Side-chain replacements in a nanobody modelled against a RelE/ParE family toxin

A methionine on a helix of the target, a type II toxin-antitoxin RelE/ParE family toxin from Weissella confusa, lay beneath a cluster of hydrophobic side chains from the starting nanobody. No experimental measurements were used, and all structures and binding effects described here were computational predictions.

Target sequence: MPGEYEVNITNAFQNDLDEIHEYLSSNFSEEVTQRVMARLIADIERLETSPRLGIPLRNFHPELNTNAMRIVSEKHIIIYEIDEHCFVIDLLRLIRGERNYIQELFSK

Starting nanobody: QVQLVESGGGLVQPGRSLRLSCAASGYTSSDNFEAWYRQAPGKQRELVASIFRSGFTIYADSVKGRFTISRDNGKNTVYLQMNSLKPEDTAVYYCNVLRSRYWGQGTQVTVSS

Modelled complex:
Amino acid sequence: MPGEYEVNITNAFQNDLDEIHEYLSSNFSEEVTQRVMARLIADIERLETSPRLGIPLRNFHPELNTNAMRIVSEKHIIIYEIDEHCFVIDLLRLIRGERNYIQELFSK
Amino acid sequence: QVQLVESGGGLVQPGRSLRLSCAASGYTSSDNFEAWYRQAPGKQRELVASIFRSGFTIYADSVKGRFTISRDNGKNTVYLQMNSLKPEDTAVYYCNVLRSRYWGQGTQVTVSS
Repeated sequence: MPGEYEVNITNAFQNDLDEIHEYLSSNFSEEVTQRVMARLIADIERLETSPRLGIPLRNFHPELNTNAMRIVSEKHIIIYEIDEHCFVIDLLRLIRGERNYIQELFSK
Repeated sequence: QVQLVESGGGLVQPGRSLRLSCAASGYTSSDNFEAWYRQAPGKQRELVASIFRSGFTIYADSVKGRFTISRDNGKNTVYLQMNSLKPEDTAVYYCNVLRSRYWGQGTQVTVSS
């Protein structure tokens, strides 16, 4: 039974995935890298059936003009938007959790 | 327009091998995160194997060591080599290209004596 929503991975999110993979590969074993990357993908897949797992960014920063949501996966923050009319999840950014993700999201 | 055509499925005995192919048009395979998924009757679609833009690969625990995802950039094709097949591998297999939300028909793999 497929998920209710389809996930769209944006080019920015793909760039972020490459950066995270490089960071993990440079600092951890191959086994740890595989486990973390696999968990990130698994948590992304959960959004297909549970799109509202995340917290709306506007709840914390009402000045932001965005419908973006966030979830935490393996100490990383996944920023996404829900298109309820098309049943699509747009994955926007993937950021390491110790960083100020608001600055990362909007500085670029 | 992105198009994906899965092929290579069939009926095989346990312990045998199959090689699935995903021919893509309308995009460049080496520039994308690509994956194979499968869906067995009565179950949710699950990720089987993926290959990142960097060439990094990941596998579901249930297929690790038996299945290999690979890419042939010259043919714009992604493969899934499936060895030591088990009855629990029976499913419709789908490929997906992450710049496209388009899903093909899939290819049926049935592992039974």

Residues were numbered sequentially along each chain, without an antibody numbering scheme. The methionine, Met37, formed a greasy patch with the target's Leu17, Ala38 and Ile41, covered by the binder's Phe33 in CDR1 and Phe52, Phe56 and Ile58 in CDR2. Polar helical residues bordered the patch, and CDR3 reached toward the neighbouring strands. Each trial altered the template, meaning the best design so far, and was compared with it. Replacements always denote binder residues.

The first trial, Ser50Thr, altered a CDR2 residue with no steady target contact. The predicted verdict was improved binding, and the variant became the template. Thr50 also made no lasting contact, but the binder's Phe33 gained the target's Ile9 and Leu17, and its Arg99 formed a backbone hydrogen bond with Val7, while its Arg45 left Pro2. The added methyl group may have acted indirectly, by settling the nanobody's own structure.

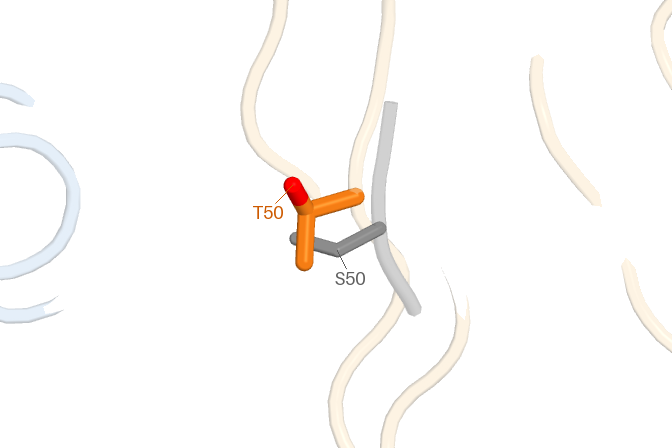
Ser50Thr, with no target residue near enough to draw; close-ups show the old side chain in gray, the new in orange and target residues in blue. Here and below, any dashes link polar atoms that lie close in one sampled model; the discussion ignores those that don't recur across predictions.

Phe56Val + Leu98Ile changed a CDR2 ring lying against the target's His21, Thr33, Gln34 and Met37, and a CDR3 leucine touching Ile41. The predicted interface was far less stable, with no reliable binding arrangement. Valine probably covered too little of the ring's footprint, although either replacement could have been responsible.

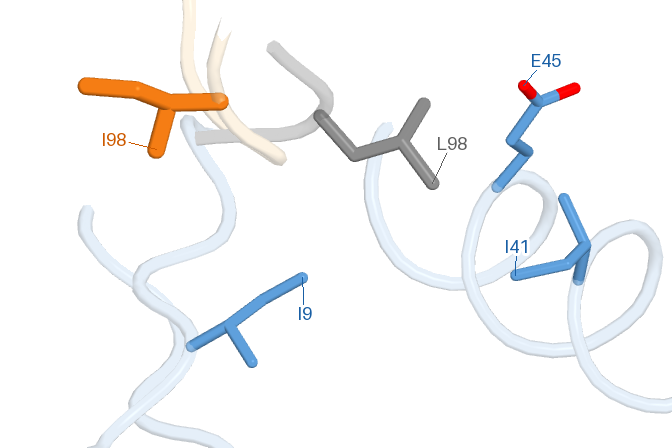
Leu98Ile, laid onto the template's pose, with target Ile9, Ile41 and Glu45.

Arg53Gly removed a CDR2 side chain that rested on the target's Gln14, hydrogen-bonded to Asn15 and formed a salt bridge with Asp18. The binder was predicted to hold the target much less firmly and could not be placed with confidence. Glycine offered nothing to these polar partners and may also have loosened the loop.

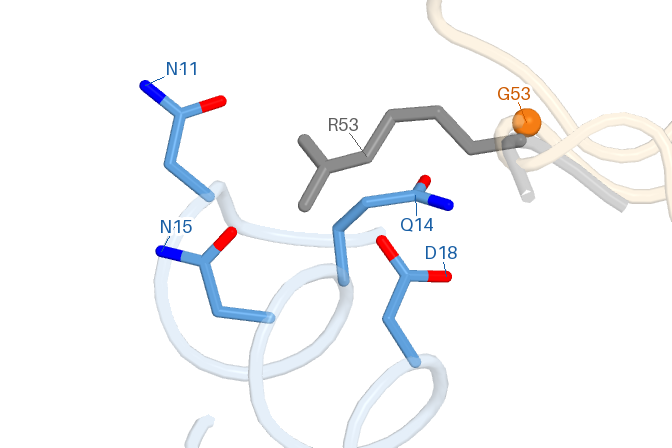
Arg53Gly with target Asn11, Gln14, Asn15 and Asp18.

Arg101Pro replaced a CDR3 residue hydrogen-bonded to the backbone of the target's Cys86. The computed verdict was impaired binding. Proline only grazed Glu6, and the binder's Arg99 lost its backbone bond to Val7, although its Phe33 gained one to Gln14. Lacking a hydrogen-bond donor, proline presumably left this end of CDR3 poorly anchored.

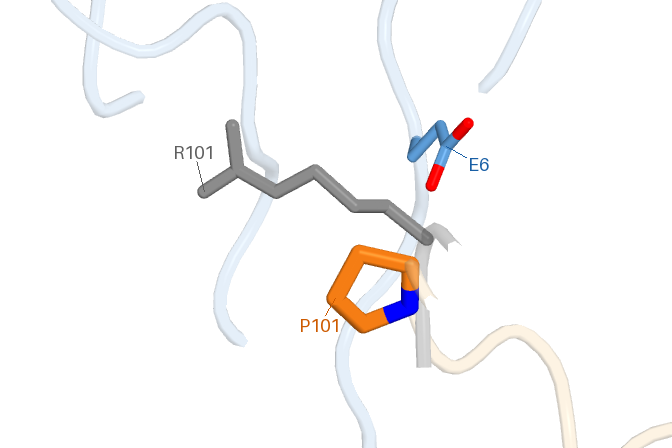
Arg101Pro with target Glu6.

Arg101Tyr exchanged the same partner of Cys86 for an aromatic residue. The modelled interface was less stable. Tyrosine lay against the target's Glu6, Asn8 and Val88, but the bonds to Cys86 and Val7 again disappeared, suggesting that added packing could not substitute for arginine's long, charged donor group.

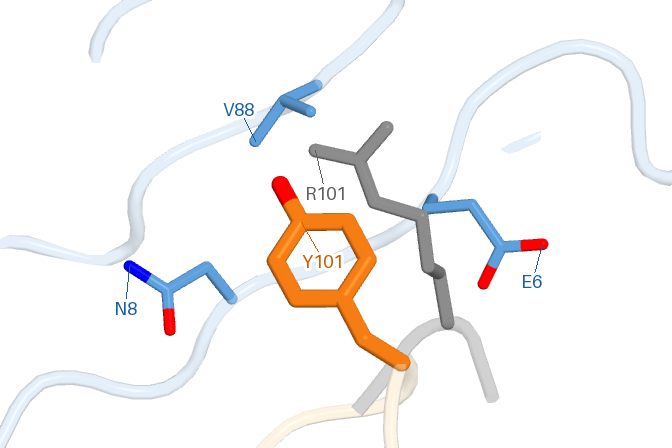
Arg101Tyr with target Glu6, Asn8 and Val88.

Arg53Tyr + Arg99Leu replaced the CDR2 arginine engaging the target's Gln14, Asn15 and Asp18, and the CDR3 arginine that touched Val7 and Ile9 and paired with the Val7 backbone. The binder was expected to hold the target far less firmly, and no credible complex emerged. Losing the Asp18 salt bridge was a likely cause, though the two effects were not separated.

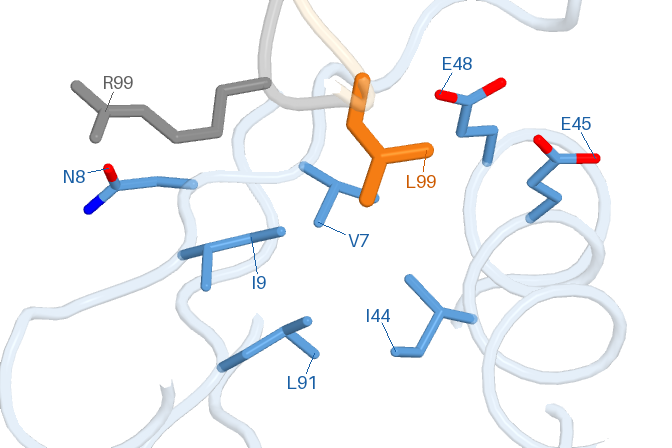
Arg99Leu, laid onto the template's pose, with target residues including Val7, Ile9, Ile44 and Glu48.

Ser54Tyr enlarged a CDR2 residue that only brushed the target's Asp18 and His21. The predicted verdict was severe impairment, with no dependable placement of the binder. The ring was probably too bulky for the space beside this helix.

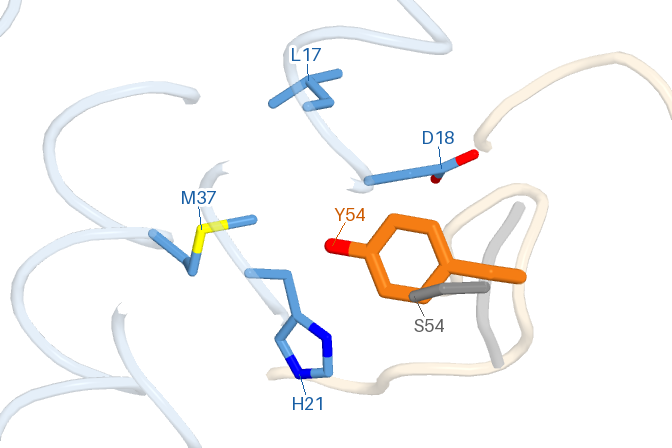
Ser54Tyr with target Leu17, Asp18, His21 and Met37.

Arg99Val shortened the CDR3 side chain lying on the target's Val7 and Ile9. The modelled interface was about as stable as before, and the template was retained. Valine kept both the backbone bond and the packing with Val7, and touched Glu45 and Glu48 instead of Ile9. Arginine's charge was apparently dispensable here.

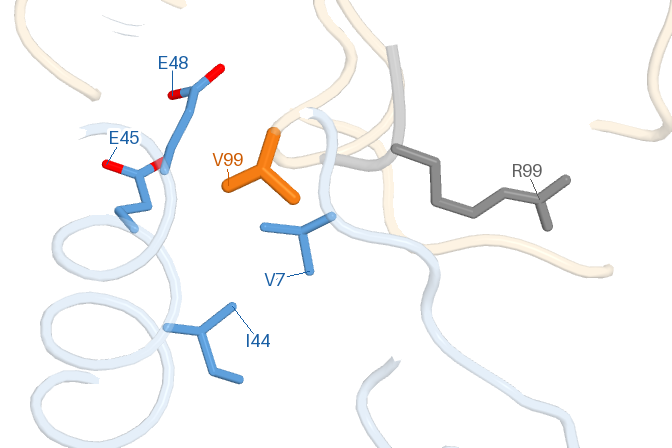
Arg99Val with target Val7, Ile44, Glu45 and Glu48.

Phe56Arg + Leu98Pro altered the ring covering the target's His21, Thr33, Gln34 and Met37, and the leucine against Ile41. The predicted hold on the target was much weaker, and no convincing complex formed. A charge over Met37 or a proline constraining CDR3 could each have accounted for this.

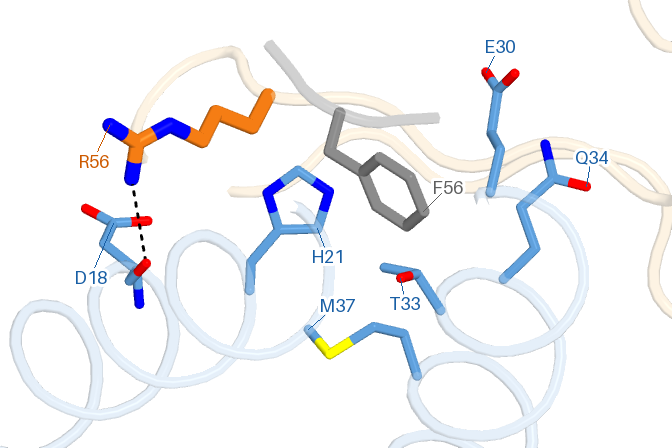
Phe56Arg with target residues including His21, Thr33, Gln34 and Met37.

Ile58Gln changed a CDR2 residue seated on the target's Met37 and Ala38. The computed verdict was a large impairment, leaving the binder's position uncertain. A polar amide probably suited this nonpolar surface poorly, since it would shed water without finding hydrogen-bond partners.

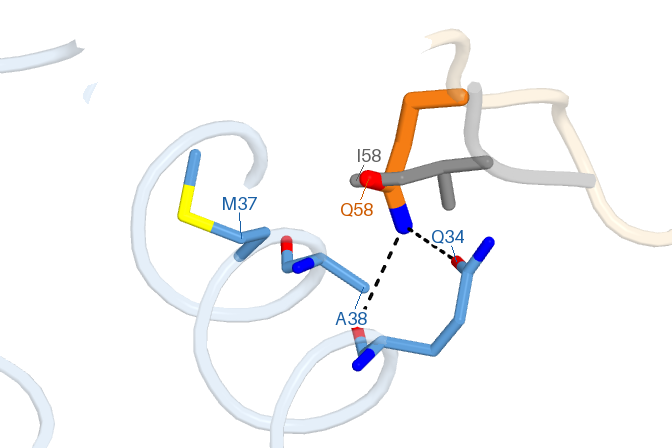
Ile58Gln with target Gln34, Met37 and Ala38.

Arg53Thr put a short polar residue in place of the arginine contacting the target's Gln14, Asn15 and Asp18. The predicted interface was far less stable and had no well-defined geometry. Together with the glycine result, this suggested that the site required reach and positive charge, which a hydroxyl could not supply.

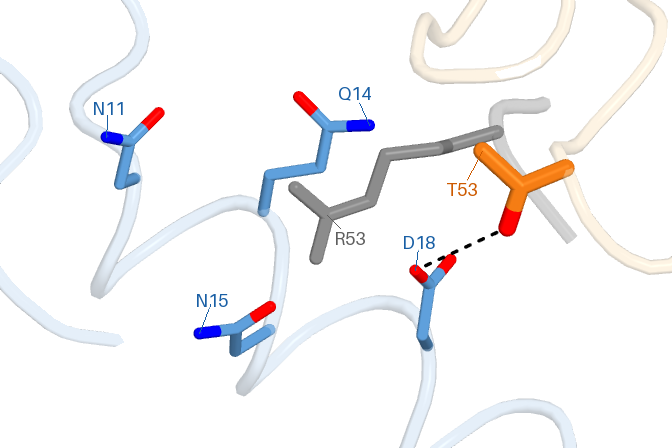
Arg53Thr with target Asn11, Gln14, Asn15 and Asp18.

Arg99Lys kept the positive charge of the residue adjoining the target's Val7 and Ile9. The binder was predicted to hold the target about as firmly, so the template stood. Lysine touched Ile9 but lacked the Val7 backbone bond, which implied a tolerant position where that bond alone was not decisive.

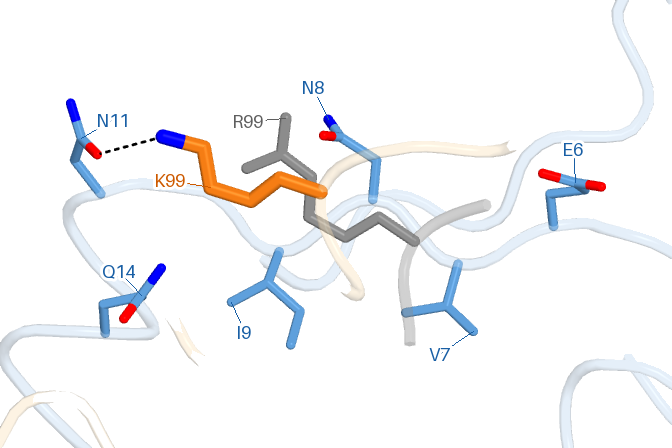
Arg99Lys with target residues including Val7, Ile9, Asn11 and Gln14.

Arg53Phe + Arg101Val replaced the arginines bonded to the target's Asn15 and Asp18 and to its Cys86 backbone, respectively. The predicted verdict was greatly impaired binding, without a trustworthy model of the complex. Neither hydrophobic side chain could reproduce those bonds, so both may have contributed.

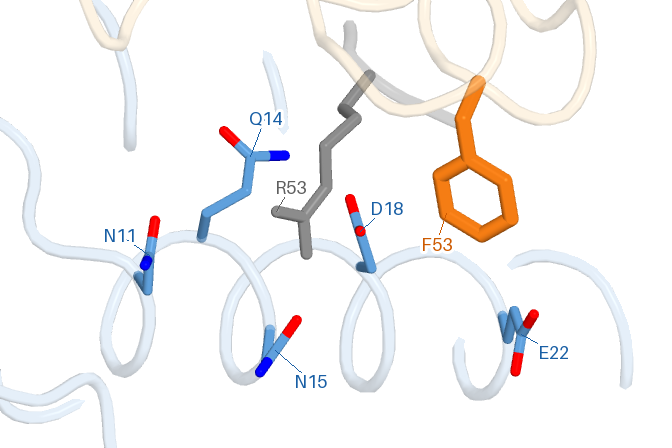
Arg53Phe with target Asn11, Gln14, Asn15, Asp18 and Glu22.

Phe56Leu + Ser100Tyr changed the ring over the target's His21, Thr33, Gln34 and Met37, and a CDR3 serine in marginal contact with Glu6 and Val7. The computed interface was much less stable, and the binder found no clear position. Leucine may have lacked the necessary flat surface, or tyrosine may have crowded the target's strand.

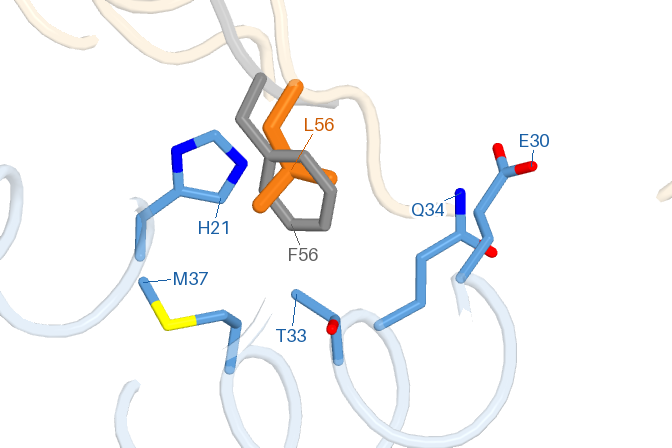
Phe56Leu with target His21, Glu30, Thr33, Gln34 and Met37.

Ser54Asn modestly lengthened the residue skimming the target's Asp18 and His21. The binder was predicted to hold the target more firmly, and this variant became the template. Asn54 hydrogen-bonded to His21, and the binder's Leu98 gained contact with Ile44. The amide seemed long enough to reach the histidine without tyrosine's bulk.

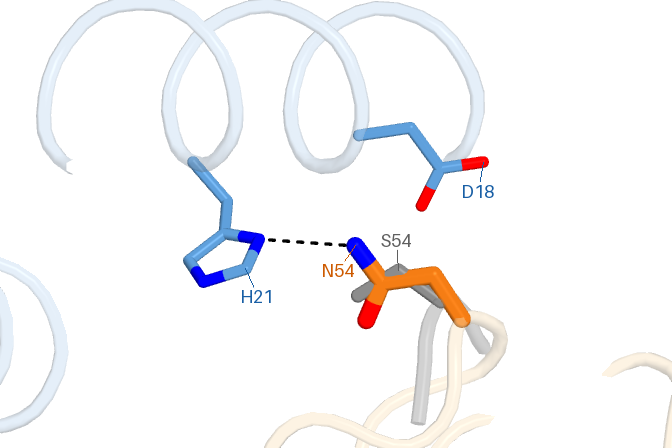
Ser54Asn with target Asp18 and His21.

Ile58Asp introduced a charge where isoleucine had covered the target's Met37 and Ala38. The predicted verdict was a severe loss of binding, with no reliable complex. As with glutamine, the likely cause was a polar group forced against a hydrophobic patch.

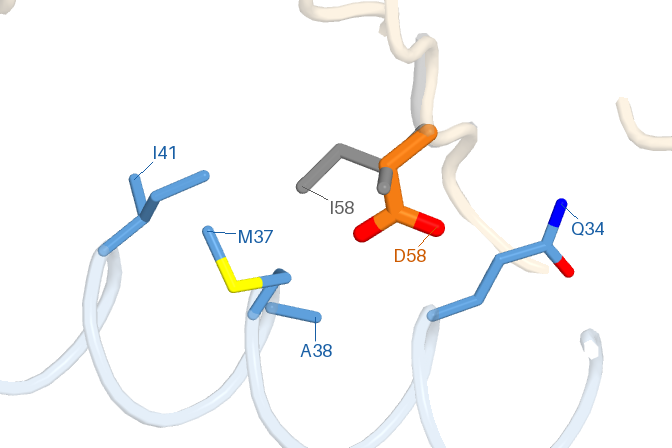
Ile58Asp with target Gln34, Met37, Ala38 and Ile41.

Phe33Ile + Arg99Ala shrank the CDR1 ring touching the target's Ile9, Leu17 and Ile41, and the CDR3 residue whose backbone paired with Val7. The modelled interface was far more stable, and both replacements entered the template. Ile33 lay against Gln14 and Ile41, while Ala99 kept the backbone bond and touched Val7 and Glu48. The binder's Arg101 gained a salt bridge with Glu6 and a hydrogen bond to the Phe87 backbone, although its Leu98 left Ile44. Smaller side chains may have let CDR3 seat better against the strands, but neither replacement could be credited alone.

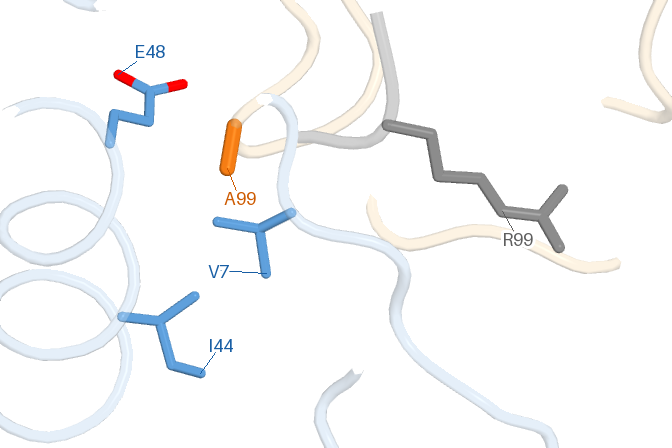
Arg99Ala with target Val7, Ile44 and Glu48.

Ser100Asn altered a CDR3 residue now at the fringe of the target's Glu6 and Glu48. The predicted hold was essentially unchanged, and the template was kept. Asparagine approached the same glutamates just as loosely, and so apparently added nothing useful.

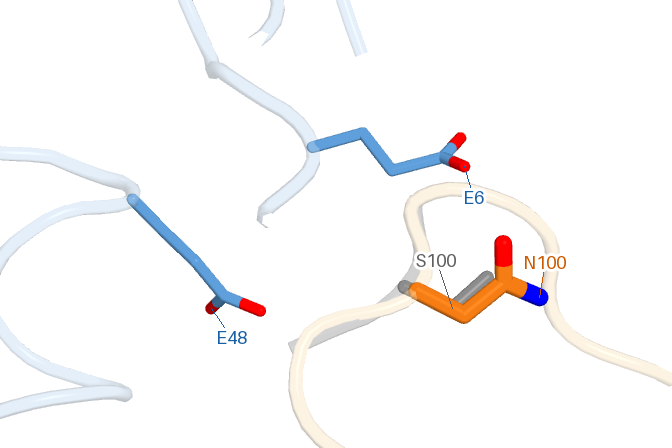
Ser100Asn with target Glu6 and Glu48.

Phe56Trp + Leu98Asp changed the ring on the target's His21, Thr33, Gln34 and Met37, and the leucine now touching Ile9, Ile41 and Glu45. The computed verdict was a large impairment. Tryptophan kept the ring's contacts and hydrogen-bonded to His21, whereas aspartate retained only Ile9. The binder's Phe52 lost Leu17, its Ala99 lost the bond to Val7, and the backbone bond to Gln34 passed from its Thr57 to Tyr59. An acid beside Ile41 and Glu45 was plausibly unfavourable, but the larger ring may also have displaced CDR2.

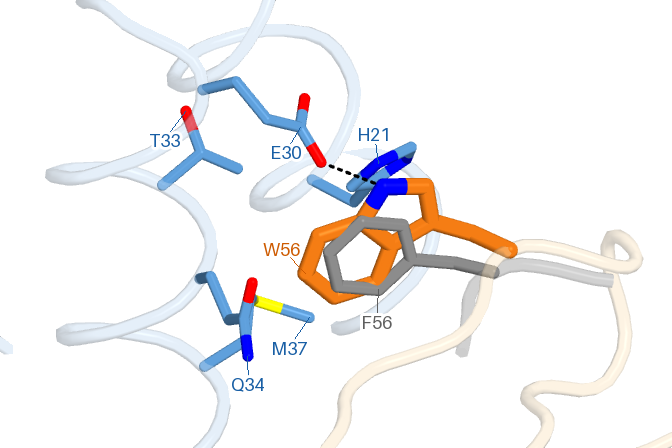
Phe56Trp with target His21, Glu30, Thr33, Gln34 and Met37.

The best design overall carried Phe33Ile + Ser50Thr + Ser54Asn + Arg99Ala. It was predicted to bind far better than the starting nanobody, through a confidently modelled interface.

Final nanobody: QVQLVESGGGLVQPGRSLRLSCAASGYTSSDNIEAWYRQAPGKQRELVATIFRNGFTIYADSVKGRFTISRDNGKNTVYLQMNSLKPEDTAVYYCNVLASRYWGQGTQVTVSS

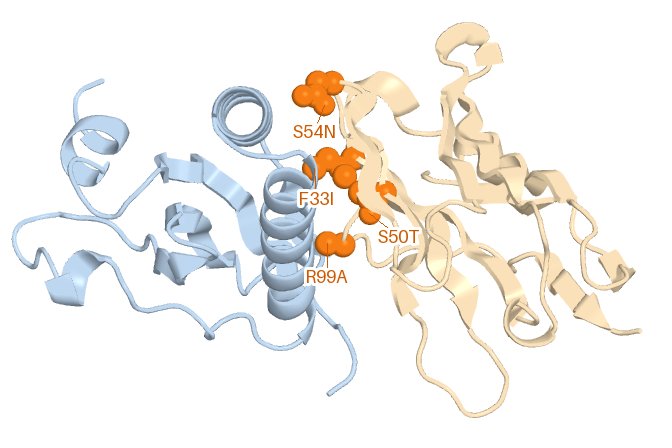
The final complex, with the target in pale blue, the binder in pale orange and side chains differing from the start as orange spheres.

Taken together, the predictions favoured hydrophobic cover over the target's Leu17, Met37, Ala38 and Ile41, supplied by the binder's Ile33, Phe52, Phe56 and Ile58, with Leu98 extending it to Ile9. Around this core they favoured Arg53 for the target's Asn11, Asn15 and Asp18, a compact hydrogen-bonding residue such as Asn54 for His21, and Arg101 for Glu6 and the backbone of Cys86 and Phe87. Framework Tyr37, hydrogen-bonded to the target's Glu45, and Phe52 were never varied. Binder position 99 tolerated several side chains, with alanine favoured in combination with Ile33, while Thr50 seemed to help indirectly. The predictions argued against removing the arginine at binder position 53 or 101, against bulk at 54 and against polar or charged groups at 58. They also supported keeping Phe56 and Leu98, although neither was ever replaced on its own.